The target is a VWFA domain-containing protein from unclassified Cyanobacteriota.

Target sequence: MSETLLENRDYVVILAKSPENPQGSFLPLDRWQVASSSMVALASKCSEFDPDGITVYITDDSLKKYERVKPEQIAVLFQDFLETAPPATNKLAEALQTALDDYFARKADGQTKKNGEILIVVTDEEPQERQEVVKAIVNATHQINQDEELGIGFAQIGEHSITQGFFSSLDDDLQMAGARFDIVDTKVLETIEVNSFSQFLLDIIQD

Starting minibinder sequence: FLEQLERDFDQVKDDYGKRVGEFRAEYMALVAEAERQGRLTPELRAALADVVRRNQAYRKELVIIAKGFALQEFIALNQ

Co-folded model of the target and the binder:
């Protein structure tokens, strides 16, 4: 079993909620609430491999960063996020670039974990600034020396088809955008079985 | 060039929202009929299942279309 590959890594979770769009919903379900226990379970799994605590970015009116989040704090923090009104725009691009800049700053200072870092992006729609997200990831792939050093997992809330198509292309076609390594993996969060979160994390760094 | 791809993608997103809304309206009309009858007849159950099936088929096709637009965008960014 390869779970040792998940050890000695920093884990960063980005929660990025889009503005409400009730016109695009087939059923009137709060997809974030439906996925809430899966979100907590995924972040808790990350914390098992990062005993120093995980980093959480939350987008709302502004980008908020929470450092060294311990397992017992995760459910409360995520519940607060779920109860916060949706922002005017999805700030995923800003959050992702900020998290990547932080990783590379720590790398330059020799402060990263031996096995690198995994970023988990939990979001419901593709980012407002699609091109900025793509450029940020592509540029990041040119700053690493091996594929496994940095992984980005997109855990999509809901099954919005336009969004799923975008993230599927990030997963499959990143090198067509000029990436040096294929570091993106995507899943619809609701499809990940409770016992399979470790496998999702492994897929991010091995696929 | 990239601005044109963004406009095309916005149109696809708008069309998606309208079409899913139409399926939702059809579904909710059938639910309202079931409530009026006070039961979920086999005929209404089949009609509901049909709306769900048609929405799922449309969504699968859209994933493919949306992925293709994203790929074109990636290629353009790499130039």
């Amino acid at each position: 079993m390869s779970e040792t590959l998940l050890e000695n890594r920093d884990y960063v979770v980005i929660l990025a909620k889009s503005p409400e769009n009730p016109q695009g919903s087939f059923l009137p379900l709060d997809r974030w609430q439906v996925a809430s226990s899966s979100m907590v379970a995924l972040a808790s799994k990350c914390s098992e491999f990062d005993p120093d605590g995980i980093t959480v970015y939350i987008t709302d009116d502004s980008l908020k960063k929470y450092e060294r989040v311990k397992p017992e704090q995760i459910a409360v923090l995520f519940q607060d996020f779920l109860e916060t009104a949706p922002p005017a725009t999805n700030k995923l691009a800003e959050a992702l670039q900020t998290a990547l800049d932080d990783y590379f700053a720590r790398k330059a200072d020799g402060q990263t974990k031996k096995n690198g870092e995994i970023l988990i992006v939990v979001t419901d729609e593709e980012p407002q600034e699609r091109q900025e997200v793509v450029k940020a990831i592509v540029n990041a792939t040119h700053q690493i020396n091996q594929d496994e050093e940095l992984g980005i997992g997109f855990a999509q809330i809901g099954e919005h088809s336009i969004t799923q198509g975008f993230f599927s292309s990030l997963d499959d076609d990143l090198q067509m955008a000029g990436a040096r390594f294929d570091i993106v993996d995507t899943k619809v969060l609701e499809t990940i079985e409770v016992n399979s979160f470790s496998q999702f994390l492994l897929d991010i760094i091995q696929d | 060039f990239l601005e044109q791809l963004e406009r095309d993608f916005d149109q696809v997103k708008d069309d998606y929202g309208k079409r899913v809304g139409e399926f939702r309206a059809e579904y909710m009309a059938l639910v309202a009929e079931a409530e009026r009858q006070g039961r979920l007849t086999p005929e209404l159950r089949a009609a509901l299942a049909d709306v769900v099936r048609r929405n799922q088929a449309y969504r699968k096709e859209l994933v493919i279309i949306a992925k293709g637009f994203a790929l074109q965008e990636f290629i353009a960014l790499n130039q």

Every structure here is a computed model of binder and target, and every outcome is a prediction drawn from those models.

## Tyrosine at 74

How does the binder fare with tyrosine in place of Phe74, on its second helix?

Prediction: Binding is much weaker in the model. Phe74 lies against target Val134, Phe166, Leu170 and their neighbors. Tyrosine hydrogen-bonds to target Ser169 and the Leu170 backbone, but both it and binder Ala70 lose touch with Phe166. The hydroxyl may be hard to fit into this partly nonpolar site.

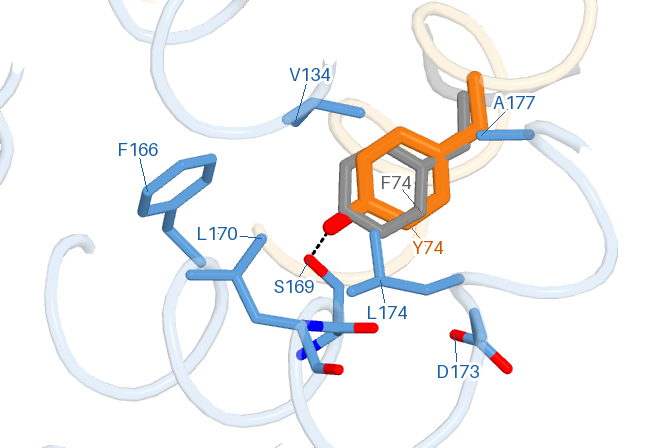
Tyrosine (orange) in place of Phe74 (gray), with target residues in blue, including Phe166, Ser169 and Leu170. In every panel, a dashed line is a polar contact in that particular model; only those that persist from model to model count as bonds in the text.

## Tyrosine at 63

What happens with tyrosine in place of the binder's Val63, also on the second helix?

Prediction: The modelled interface holds steady. Valine rests on target Ser161 and Gln164, while tyrosine shifts to Gln164, Gly165 and Ser168, hydrogen-bonding to the last. There seems to be room for a ring but no net reward, and the starting sequence remains the working design.

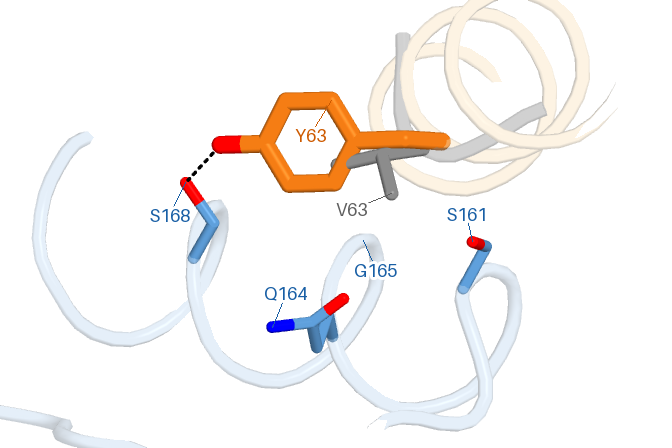
Tyrosine in place of Val63, with target Ser161, Gln164, Gly165 and Ser168.

## Tyrosine at 55

Farther back along that helix, what does tyrosine in place of Asn55 do?

Prediction: The modelled interface improves. Asparagine touches target Phe26. Tyrosine keeps that contact and adds a hydrogen bond to target Glu159, while binder Arg59 gains one to target Gln164. A ring tipped with a hydroxyl plausibly suits a spot between an aromatic residue and an acid. This variant becomes the working design.

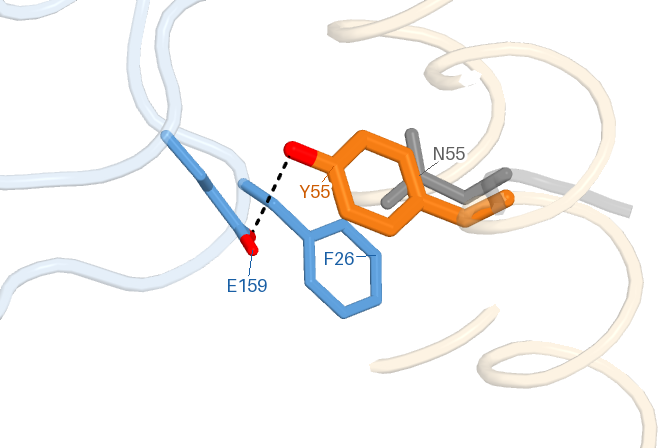
Tyrosine in place of Asn55, with target Phe26 and Glu159.

## Position 74 alongside Tyr55

With Tyr55 present, how does the binder respond to tyrosine in place of Phe74?

Prediction: Affinity decreases in the model. Tyrosine forms the same hydrogen bonds as before and again gives up target Phe166, and binder Glu73 loses its hydrogen bond to target Gln131. New hydrogen bonds need not pay off if the neighbors must shift to accommodate them. Phe74 stays.

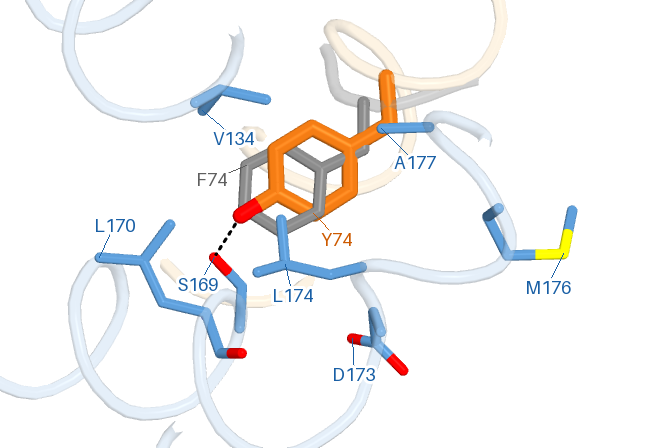
Tyrosine in place of Phe74, with target residues including Val134, Ser169 and Leu170.

## Methionine at 73

What follows from methionine in place of the neighboring Glu73?

Prediction: Computed binding is stronger. Glutamate makes a salt bridge with target Arg130 and a hydrogen bond with Gln131, whereas methionine simply lies against both. Binder Glu6 picks up a salt bridge to Arg130, and binder Phe9 reaches target Phe166. Methionine may cover the nonpolar stems of Arg130 and Gln131 without the cost of pulling a charge out of water. The swap joins Tyr55 in the working design.

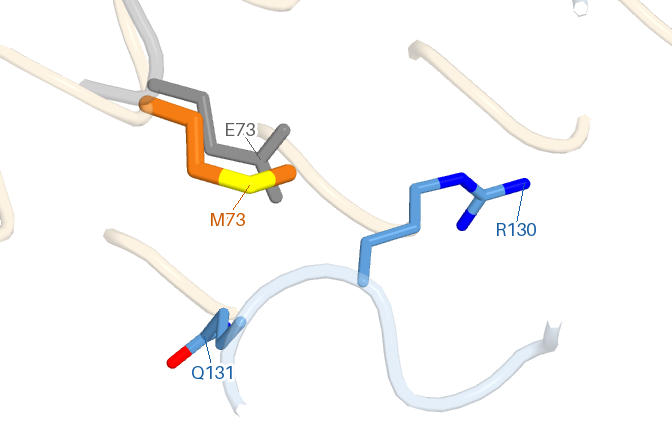
Methionine in place of Glu73, with target Arg130 and Gln131.

## Asparagine at 63

How does asparagine in place of the binder's Val63 compare?

Prediction: The modelled interface deteriorates. Asparagine hydrogen-bonds with target Ser161 but loses valine's packing against Ser161 and Gln164, and binder Tyr16 drops a hydrogen bond to Ser161. Since tyrosine is tolerated, the position probably needs some nonpolar surface, which a small amide lacks.

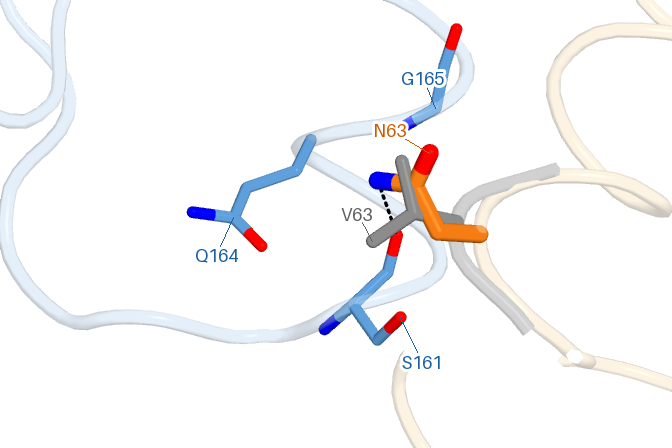
Asparagine in place of Val63, with target Ser161, Gln164 and Gly165.

## Alanine at 9

On the binder's first helix, what is the effect of alanine in place of Phe9?

Prediction: Modelled affinity decreases sharply. The ring spans target Arg130, Ile162 and Phe166, while alanine only grazes Arg130. Binder Val12 also loses contact with Ile162. A methyl group likely leaves this hydrophobic patch poorly covered, and Phe9 is kept.

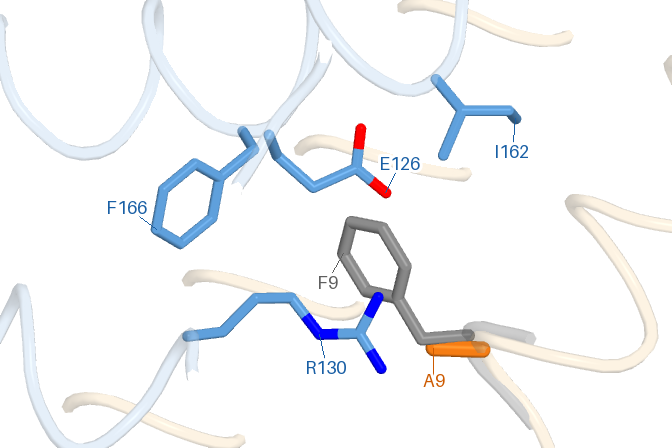
Alanine in place of Phe9, with target Arg130, Ile162 and Phe166.

## Aspartate at 6

One turn earlier, what comes of aspartate in place of Glu6?

Prediction: Computed affinity is essentially unchanged. The shorter acid still forms the salt bridge with target Arg130 and the hydrogen bond with Gln131, so side-chain length appears to matter little. The working design keeps Glu6.

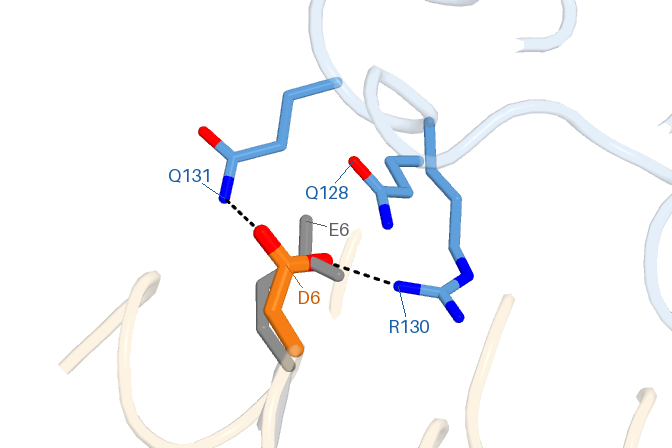
Aspartate in place of Glu6, with target Arg130 and Gln131.

## Isoleucine at 63

What does the binder do with isoleucine in place of Val63?

Prediction: Binding stays about level in the model. Isoleucine sits on target Ser161 and Gln164 just as valine does, and its extra carbon finds no new partner. This fits the idea that nonpolar surface counts here more than exact size. Val63 remains.

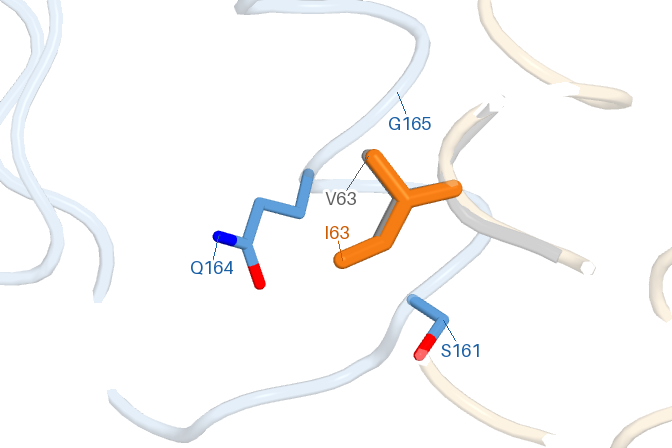
Isoleucine in place of Val63, with target Ser161 and Gln164.

## Alanine at 74

What results from alanine in place of the binder's Phe74?

Prediction: The modelled interface is about as good as before. Alanine gives up the ring's packing on target Val134, Ser169 and Leu170 and only brushes Asp173, Met176 and Ala177. Small gains at binder Lys13 and Leu71 do not clearly explain this tolerance. It suggests that tyrosine's trouble comes from what it adds, since the ring itself can be spared. The swap is not adopted.

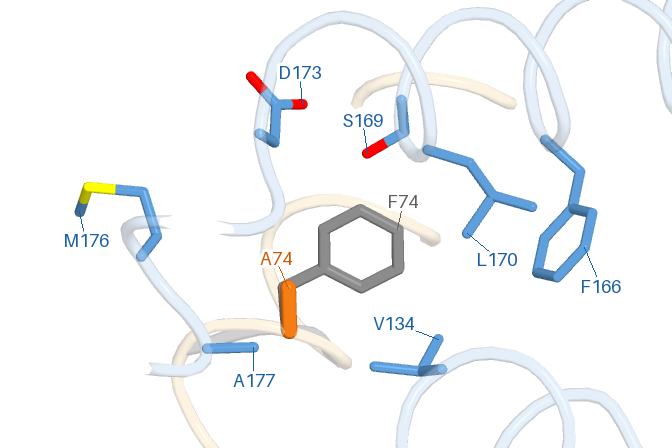
Alanine in place of Phe74, with target residues including Val134, Asp173, Met176 and Ala177.

## Arginine at 6

What if the binder carries the opposite charge, with arginine in place of Glu6?

Prediction: Computed binding hardly changes. The salt bridge to target Arg130 and the hydrogen bond to Gln131 disappear, and arginine makes only glancing contact. Those bonds apparently contribute little, perhaps because water competes for them near the end of the helix. Glu6 is retained.

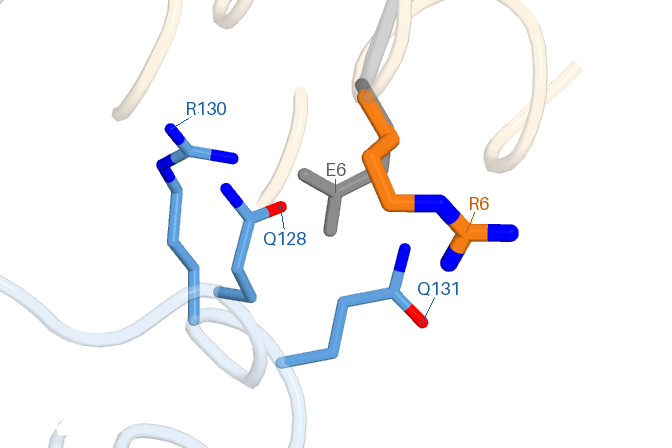
Arginine in place of Glu6, with target Gln128, Arg130 and Gln131.

## Alanine at 20

Midway along the first helix, how does alanine in place of Val20 fare?

Prediction: Binding is weaker in the model. Valine touches target Gly24, Ser25 and Phe26, but alanine reaches only Gly24. Binder Tyr16 also loses its hydrogen bonds to target Ser161. Valine's branches probably help enclose Phe26 and keep the helix seated.

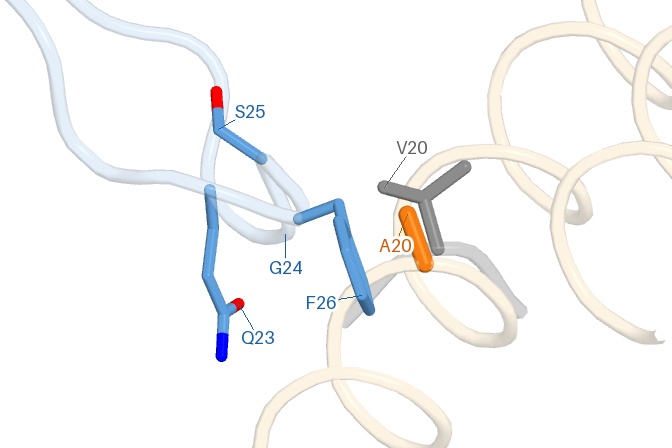
Alanine in place of Val20, with target Gly24, Ser25 and Phe26.

## Aspartate at 51

On the second helix, what happens with aspartate in place of Val51?

Prediction: The modelled interface deteriorates badly, and the binder has no reliable placement from which to read new contacts. Valine belongs to the largely nonpolar cluster around target Phe26. Burying a negative charge there is likely to be costly, and might also disturb the packing between the binder's helices.

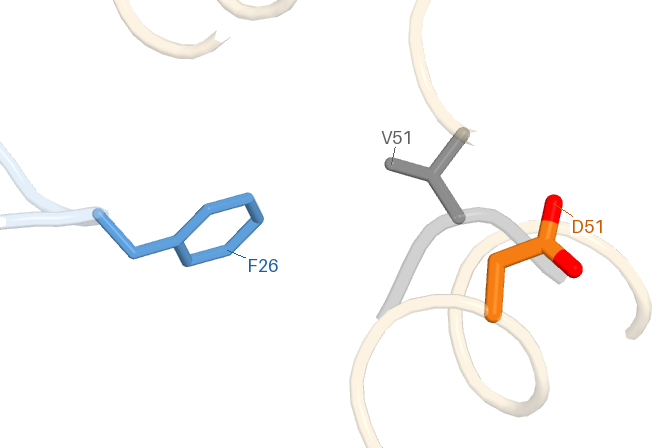
Aspartate in place of Val51, with target Phe26, the variant overlaid on the earlier design's pose.

## Tryptophan at 10

What does tryptophan in place of Asp10 bring to the first helix?

Prediction: Modelled affinity is much the same. Aspartate's salt bridge to target Arg130 gives way to packing along Glu126, Pro127, Gln128 and Arg130. Meanwhile, binder Leu2 and Glu6 lose contacts with target Gln131, and binder Phe9 leaves target Phe166. Gains and losses may cancel, and Asp10 stays.

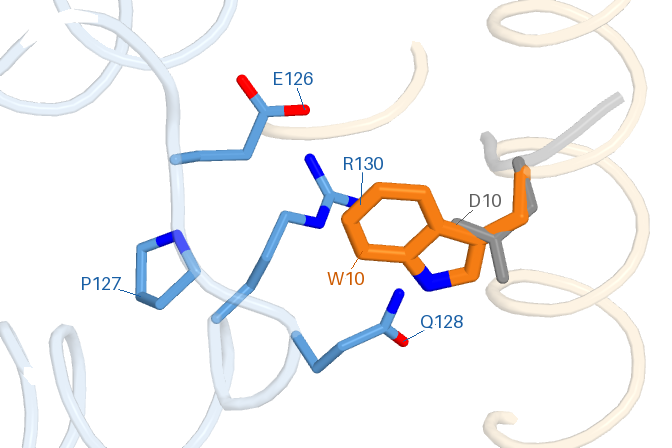
Tryptophan in place of Asp10, with target Glu126, Pro127, Gln128 and Arg130.

## Asparagine at 62

How does the second helix take asparagine in place of Leu62?

Prediction: Computed affinity increases. Both side chains touch target Ile162, so the direct contact does not explain the gain. Elsewhere, binder Arg24 hydrogen-bonds to the backbone of target Pro22, binder Met28 meets target Pro28, and binder Lys13 settles against target Glu126 and away from the like charge of Arg130. A small repositioning of the helices may be responsible. Asn62 joins Tyr55 and Met73 in the working design.

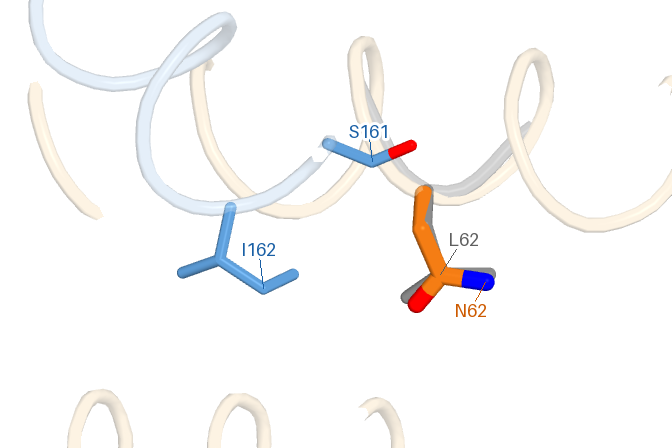
Asparagine in place of Leu62, with target Ser161 and Ile162.

## Methionine at 16

What is the effect of methionine in place of Tyr16, on the first helix?

Prediction: Binding is expected to be weaker. Tyrosine lies across target His160, Ser161 and Ile162 and hydrogen-bonds to the backbone and side chain of Ser161. Methionine keeps only Ile162, and binder Arg59 and Asn62 also lose contacts with this stretch. The site seems to reward a broad ring with a polar tip.

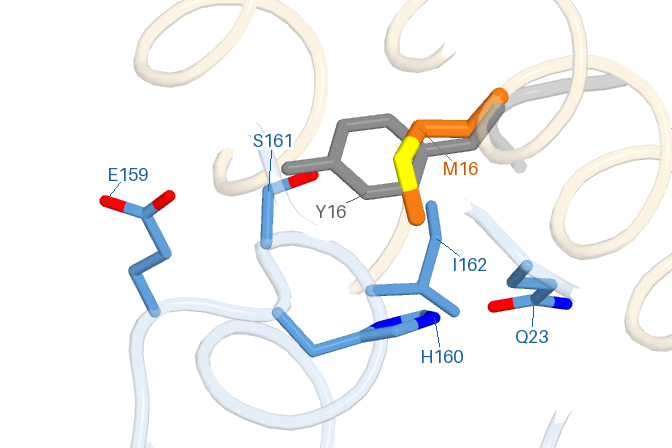
Methionine in place of Tyr16, with target His160, Ser161 and Ile162.

## Leucine at 51

How does leucine in place of the binder's Val51 compare?

Prediction: The modelled interface neither improves nor deteriorates appreciably. Leucine keeps the contact with target Phe26, though binder Val52 loses its own. Set beside aspartate, this suggests that the position needs hydrophobic character and allows some latitude in size. Val51 is kept.

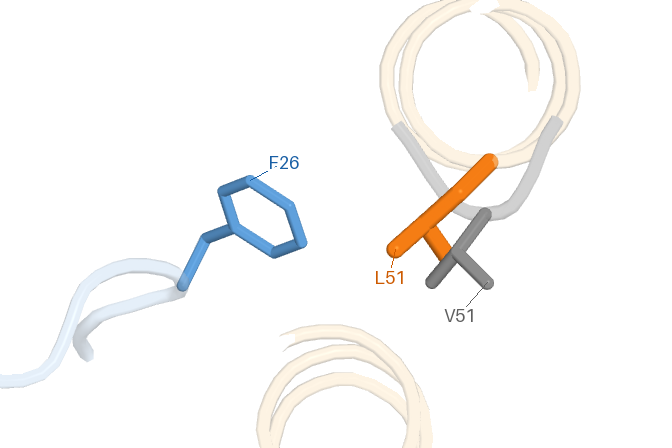
Leucine in place of Val51, with target Phe26.

## Leucine at 67

What follows from leucine in place of Lys67, on the second helix?

Prediction: Computed binding is far weaker, and the model cannot place the binder with confidence. Lysine stretches past target Gly165, Ser168 and Ser169 to form a salt bridge with Asp172. Leucine is shorter and uncharged, so it probably matches this polar surface poorly, though the swap does not separate reach from charge. Lys67 stays.

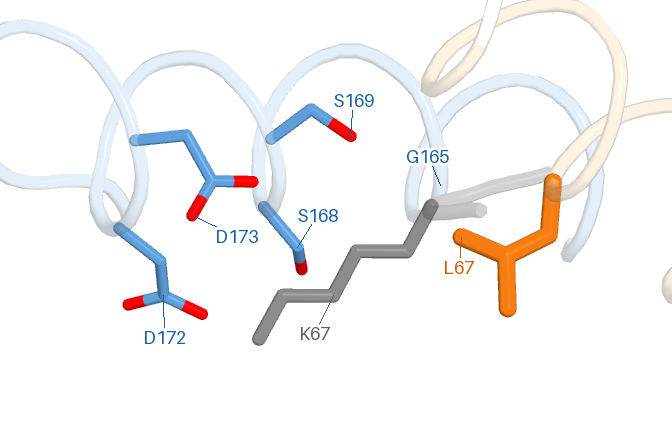
Leucine in place of Lys67, with target Gly165, Ser168, Ser169 and Asp172.

## What the target wants

The best design overall has tyrosine in place of Asn55, asparagine in place of Leu62 and methionine in place of Glu73. Its predicted binding is much stronger than the starting design's, and its interface is modelled with confidence.

Final sequence: FLEQLERDFDQVKDDYGKRVGEFRAEYMALVAEAERQGRLTPELRAALADVVRRYQAYRKENVIIAKGFALQMFIALNQ

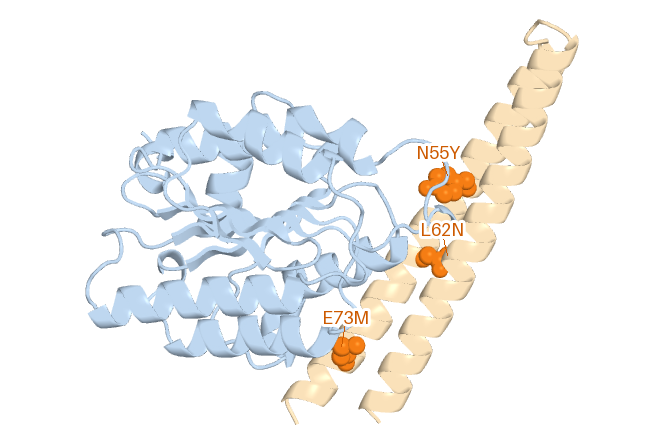
The final complex, with the target pale blue, the binder pale orange and the side chains that differ from the start as orange spheres.

The predictions favor a nonpolar enclosure for target Phe26, including binder Val20 and either valine or leucine at 51. They favor a large hydrophobic side chain at binder position 9, over target Ile162 and Phe166. Where packing and hydrogen bonding meet, they prefer tyrosine: binder Tyr16 at target Ser161, and binder Tyr55 between target Phe26 and Glu159. Binder Lys67, long and positive, suits the approach to target Asp172, while methionine does better than glutamate at 73, against target Arg130 and Gln131. Asparagine is preferred to leucine at binder position 62, for reasons that remain unclear.

Binder positions 6 and 10 tolerate the changes tried, 63 accepts valine, isoleucine or tyrosine, and 74 accepts phenylalanine or alanine. The models argue against shrinking the binder's Phe9 or Val20 to alanine, and against methionine at 16, an acid at 51, asparagine at 63, leucine at 67 and tyrosine at 74.